# Mutating a minibinder against shikimate dehydrogenase

The target is shikimate dehydrogenase (NADP(+)).

Target sequence: MKLYGLIGYPLGHSFSKGYFKEKFEKENITDCQYENFPIPNISDFPALLAQHPDLKGLNVTIPYKEVVIPYLDELTPAAEKIGAVNCIDIRNGVKRGYNTDVIGFTRSLEPLLQPHHNRALVLGTGGAAKAVIYALQQLGIHVTVVSRQGTSHAVAYHQLTSELLEANTIIINTTPLGMYPEVTTCPDIPFQYITSRHLLYDLVYNPAATTFLQKGAEKGAIIKNGHEMLILQAEASWEIWSGFHAKEQS

Starting minibinder: MTNYEKGMKALKEHFEDIGDEDGYEEFEEVFGGDEEDLLNYFKDIAVLVDKSKTKKISTREEMLKKVKLLKEVEKILGDDNPELKELIEEAKKI

Computed backbone of the complex, before any changes:
Amino acid sequence: MKLYGLIGYPLGHSFSKGYFKEKFEKENITDCQYENFPIPNISDFPALLAQHPDLKGLNVTIPYKEVVIPYLDELTPAAEKIGAVNCIDIRNGVKRGYNTDVIGFTRSLEPLLQPHHNRALVLGTGGAAKAVIYALQQLGIHVTVVSRQGTSHAVAYHQLTSELLEANTIIINTTPLGMYPEVTTCPDIPFQYITSRHLLYDLVYNPAATTFLQKGAEKGAIIKNGHEMLILQAEASWEIWSGFHAKEQS
Amino acid sequence: MTNYEKGMKALKEHFEDIGDEDGYEEFEEVFGGDEEDLLNYFKDIAVLVDKSKTKKISTREEMLKKVKLLKEVEKILGDDNPELKELIEEAKKI
């Protein structure tokens, strides 16, 4: 029996446990389990591993994505650059940290890209934004970060011009704006400059069509929500743990 | 203001200090813990900073911003939590 799971605290519901339970049932995988491990301190991590010698991999959620790193042996370049781990592979006693949000985002975005999609606005500055920025840069796409106040590293929303919108044909919302239940909220971008050359990607997946995406669709833009990214980051974890087709691209 | 509220305010200010406008809301949305859970999280940050002395985890500048957070947390929680105070003292030595 191979054991996988999620660490975080206090953990109640998790997408990952439900996803992998359904996956194992549908695919008739009878030798794998996925469990929640609500360890109250990250210092319990070594004891968790000692108690479960059959543990082959873990996902990591808040609050442990960063503070788990001292307990790991290796990091992929993406996990190191981002400073956050959501997936740990445990193999022959070696613990390697990955960021599968990068992989999931990349795989969900690539089929939508056209030759003119070479510059992106990334709306937001949090952990999700860091994964998105890393992924875009690896694809050779120039990134401009947008934030409410602006900084030395980000353009403020009020500074968005027609020239910026025309040049940046990819626009990615990484903020929680528009997420259920506050479905009428939306990033404050000048939608009058959006056209059918634009690709609007919202990491929010509930609702499936956020206000941000609806406004983009009204202008003829290609639109995408975060549901596939969520699935593909889980599948990337499985690829890493199972040893098939997992490559260090992130 | 409770110690929980003071600790969460310090964390919000930390996210603002590092230029991460969305980080506090993301943490708050997912973090369903109480004061003891928040205390444990600050202990974890202190350990992270301490381990950065010998492992390549982050930049020195990013770790110094975490030290700034930990100094504020020590004022709020340190007198009642000797283990936290000890961990923060070690973290300050970076």

Every structure and binding effect described here is predicted by computer, and none is measured in a laboratory.

## Step 1: F27D

Problem: What does F27D, in the binder's second helix, do to the starting design?

Solution: Predicted affinity falls sharply. F27 rests against target P63, whereas the aspartate variant has no reliable placement. A short, charged group probably cannot replace a ring on this nonpolar surface. The start remains the current lead.

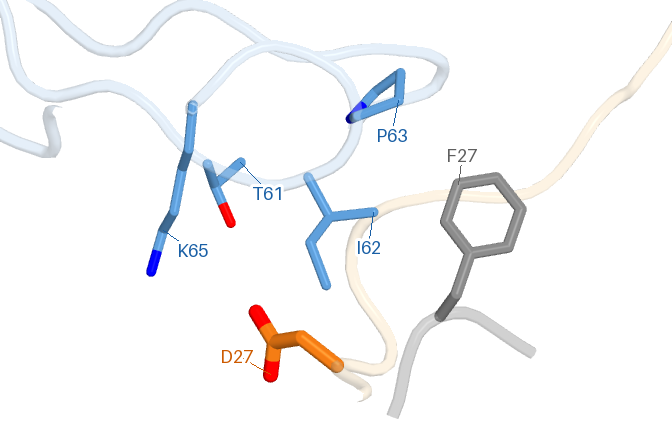
F27D overlaid on the earlier pose, with the old side chain gray, the new one orange and target T61, I62, P63 and K65 blue. Throughout, dashed lines are the polar contacts of just the one model drawn; the text goes by what most predictions agree on, which may be fewer bonds.

## Step 2: V30L

Problem: How does V30L, one turn along the same helix, compare?

Solution: It ranks about the same, so V30 stays. Both side chains meet target I62, and leucine's extra carbon seems to add little.

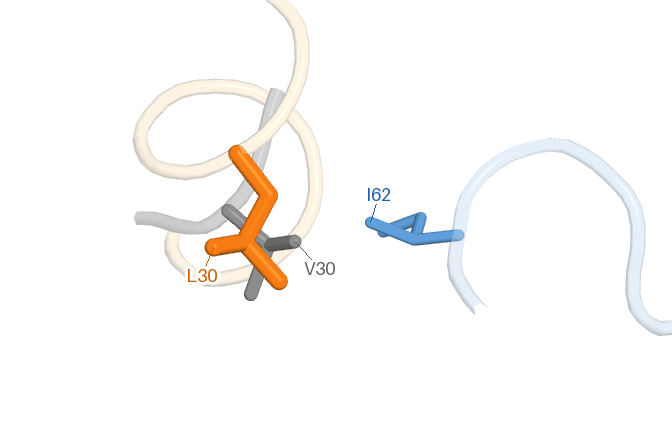
V30L beside target I62.

## Step 3: E26M/I57R

Problem: What follows from pairing a helix 2 mutation with a loop mutation in E26M/I57R?

Solution: Predicted binding is weaker, and both are dropped. E26 only grazes the target around I62 and G126, while M26 lies against M179, V204, Y205 and N206 in a different binding pose. R57 loses isoleucine's contact with target I69. Either mutation, or both, could be responsible.

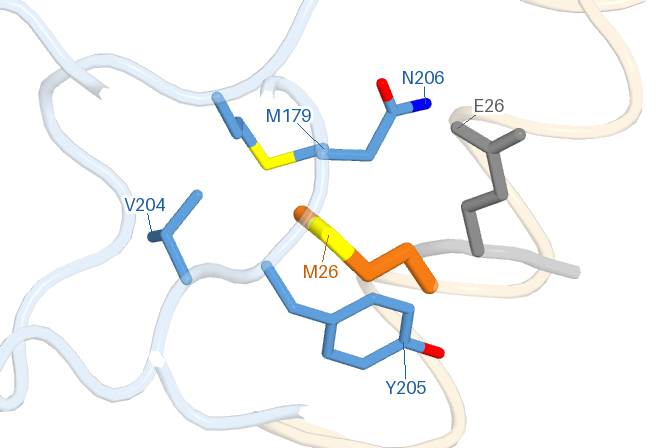
E26M with target M179, V204, Y205 and N206, the old binder overlaid on the new pose.

## Step 4: G33P

Problem: How does the binder respond to G33P, in the loop between helices 2 and 3?

Solution: The variant ranks far lower and is set aside. G33 has no lasting target contact, yet proline leaves the pose uncertain. Contacts do not explain this; perhaps the turn needs backbone angles that proline cannot adopt.

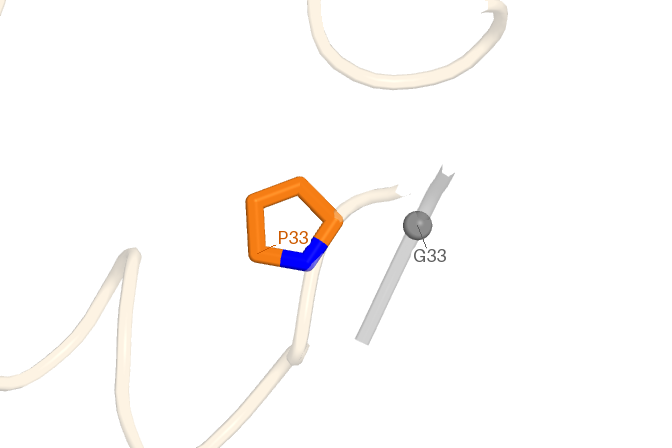
G33P overlaid on the earlier pose, with no target residue near enough to draw.

## Step 5: G23K

Problem: What happens when G23K adds a long, positive side chain to helix 2?

Solution: Predicted affinity rises, making this the current lead. Glycine has no consistent partner, and lysine just brushes target E66 and G126. Meanwhile, binder E21 loses a salt bridge and a backbone hydrogen bond to target R148, so the contacts offer no clear reason for the gain.

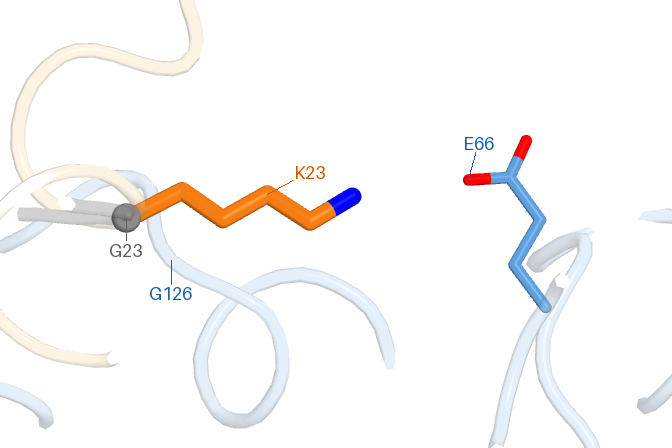
G23K near target E66 and G126.

## Step 6: L48P

Problem: Where does L48P, in helix 3, rank against the current lead?

Solution: Far lower, so L48 is retained. Leucine sits against target E66 and P70, but the proline variant cannot be placed with confidence. Proline lacks the backbone NH that a helix uses for hydrogen bonding, and likely distorts this one.

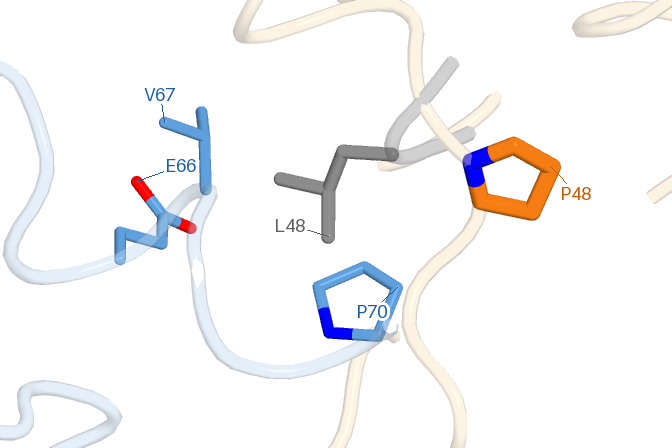
L48P overlaid on the earlier pose, with target E66, V67 and P70.

## Step 7: E26T

Problem: What does position 26 do when mutated alone, as E26T?

Solution: The mutation is predicted to impair binding severely and is discarded. E26 skims target I62, whereas T26 meets M179 and Y205 in another pose. Both variants lacking E26 sit differently, suggesting that glutamate helps select the pose despite its light contact.

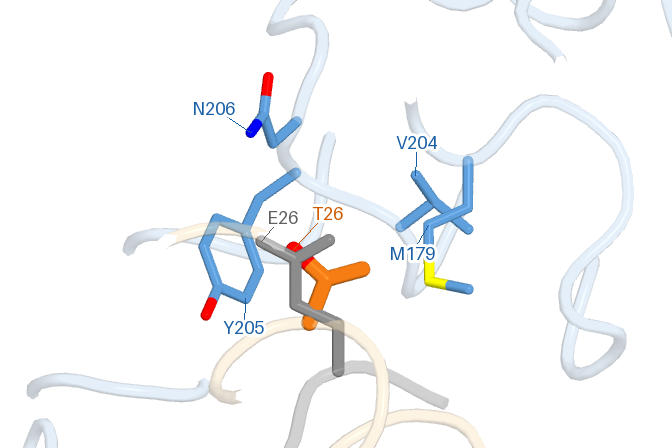
E26T with target M179, V204, Y205 and N206, the old binder overlaid on the new pose.

## Step 8: D20E

Problem: D20E lengthens an acidic side chain in the loop before helix 2. What is the effect?

Solution: Predicted binding is stronger, and E20 joins K23 in the current lead. Both acids form a salt bridge with target K130. The partner is unchanged, but glutamate may reach it with less strain.

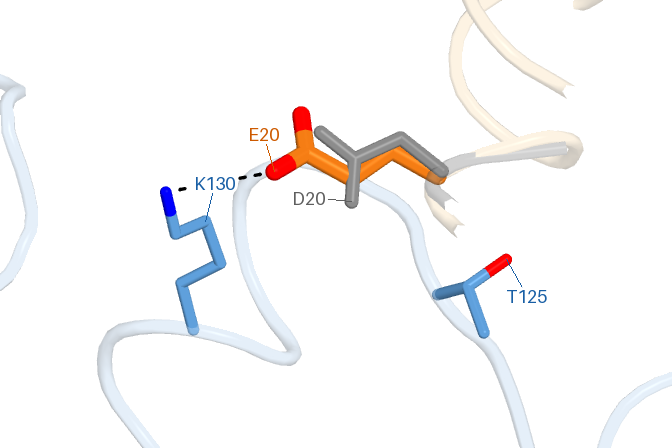
D20E with target T125 and K130.

## Step 9: K23S

Problem: How does a small polar residue, introduced by K23S, compare with lysine?

Solution: Predicted affinity falls, so K23 stays. Lysine now leans on target G126, while serine only grazes T125, G126 and G127. Binder D22 gains a hydrogen bond to target T125, and binder F31 a contact with P63, without making up the difference. With glycine and serine both behind lysine, length or positive charge probably matters.

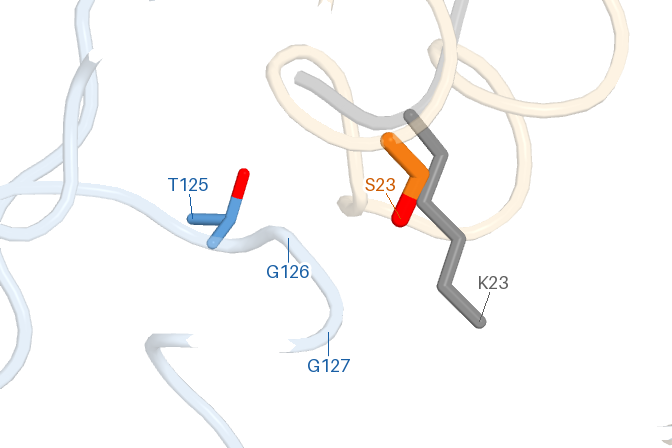
K23S beside target T125, G126 and G127.

## Step 10: E21W

Problem: What does E21W do at the start of helix 2?

Solution: It is predicted to destabilize the complex greatly and is not kept. E21 hydrogen-bonds with target T125, S147 and R148; W21 instead lies on T175, P176 and M179 as the binder shifts. Binder D22 also loses its hydrogen bonds to T125 and its salt bridge to R148. The new packing apparently cannot replace this polar network.

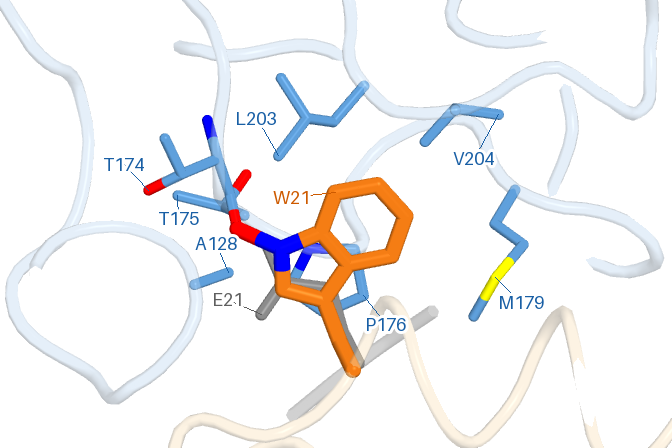
E21W with target residues including T175, P176 and M179, the old binder overlaid on the new pose.

## Step 11: Y41L

Problem: Y41L exchanges a ring for a branched side chain in helix 3. How does it fare?

Solution: Predicted binding is much weaker, and Y41 remains. Tyrosine covers target P63, while leucine yields no dependable pose. Aromatic faces pack well against proline, so hydrophobicity alone may be insufficient.

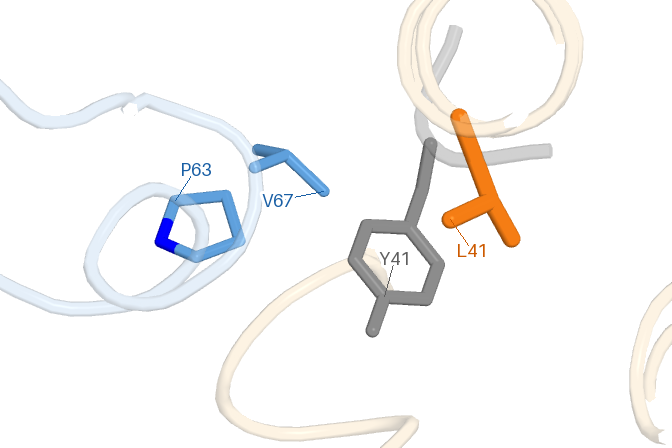
Y41L overlaid on the earlier pose, with target P63 and V67.

## Step 12: F27Y

Problem: What comes of adding a hydroxyl to helix 2 with F27Y?

Solution: Predicted affinity is essentially unchanged, and the current lead keeps F27. Either ring contacts target I62 and P63, and a new hydrogen bond from binder K55 to the backbone of target L72 brings no evident benefit. Alongside F27D, this suggests that the ring's packing is what counts.

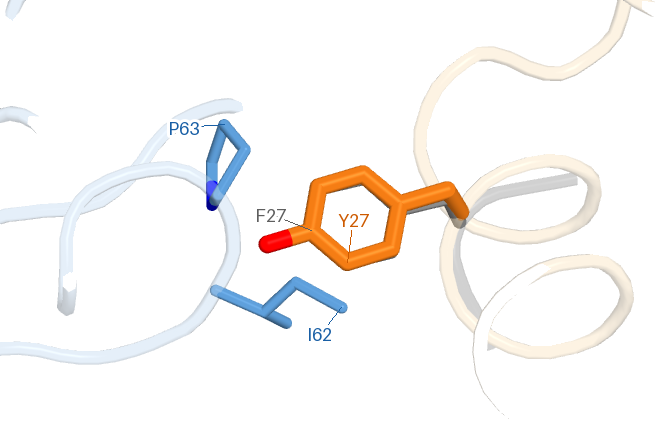
F27Y with target I62 and P63.

## Step 13: D37H/S58L

Problem: How does D37H/S58L, changing helix 3 and a later loop, affect the complex?

Solution: The pair is predicted to stabilize it and enters the current lead. H37 keeps aspartate's contact with target Y9, adds P63 and hydrogen-bonds to Y64. L58 brushes target E66, where serine has no regular partner. Binder E21, V30 and Y41 also gain contacts with target Q149, P63 and V67, respectively. Neither mutation is tested alone, so their contributions cannot be separated.

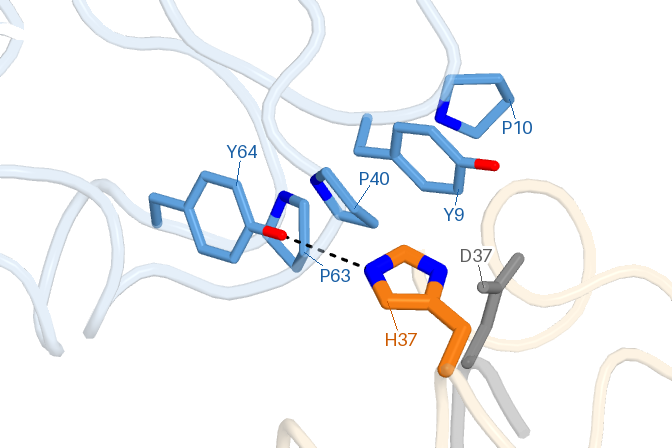
D37H among target Y9, P10, P40, P63 and Y64.

## Step 14: G7L/D44G

Problem: What results when G7L/D44G removes a glycine from helix 1 and puts one in helix 3?

Solution: The ranking hardly moves, and neither is adopted. Position 7 makes no persistent target contact either way. D44 rests on target I42 and V67, which G44 scarcely reaches. That packing may be dispensable, or L7 may offset its loss.

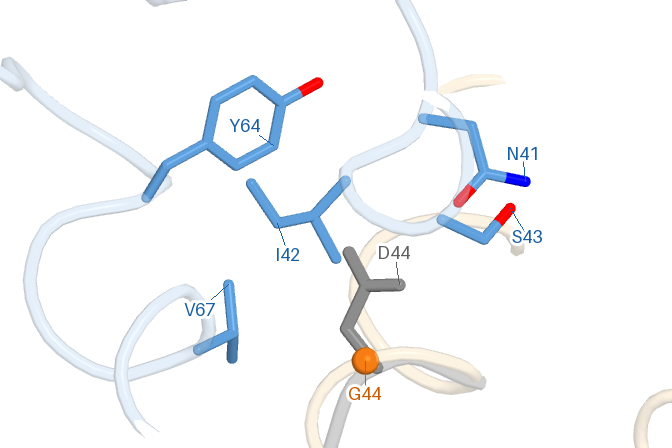
D44G near target N41, I42, S43, Y64 and V67.

## What this target wants from a binder

The best design comes from step 13. It carries D20E/G23K/D37H/S58L and ranks far higher than the start.

Final sequence: MTNYEKGMKALKEHFEDIGEEDKYEEFEEVFGGDEEHLLNYFKDIAVLVDKSKTKKILTREEMLKKVKLLKEVEKILGDDNPELKELIEEAKKI

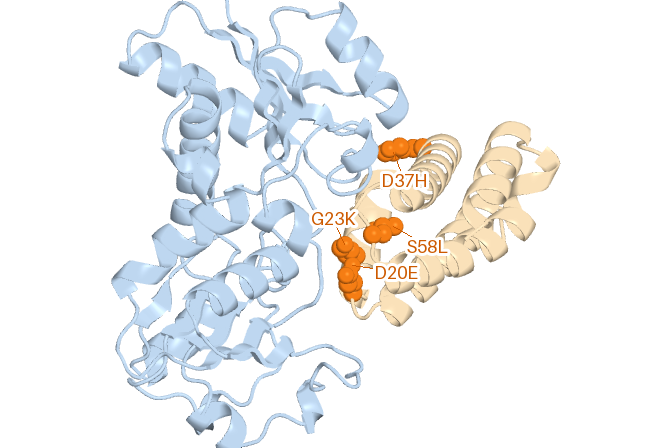
The final complex, with the target pale blue, the binder pale orange and side chains that differ from the start as orange spheres.

Along the target's largely nonpolar stretch from I62 to P70, the predictions favor aromatic rings at binder positions 27 and 41, valine or leucine at 30, and leucine at 48. H37 and L58 are favored as a pair.

Around target T125, G126, K130 and R148, they favor charged binder residues: glutamate at 20 to reach K130, E21 and D22 for the polar network, lysine at 23, and glutamate at 26, apparently to hold the pose.

They disfavor proline at 33 or 48, aspartate at 27, leucine at 41, and small residues at 23. Every variant that moves toward target M179 ranks lower, so the predictions favor refining contacts within the existing pose.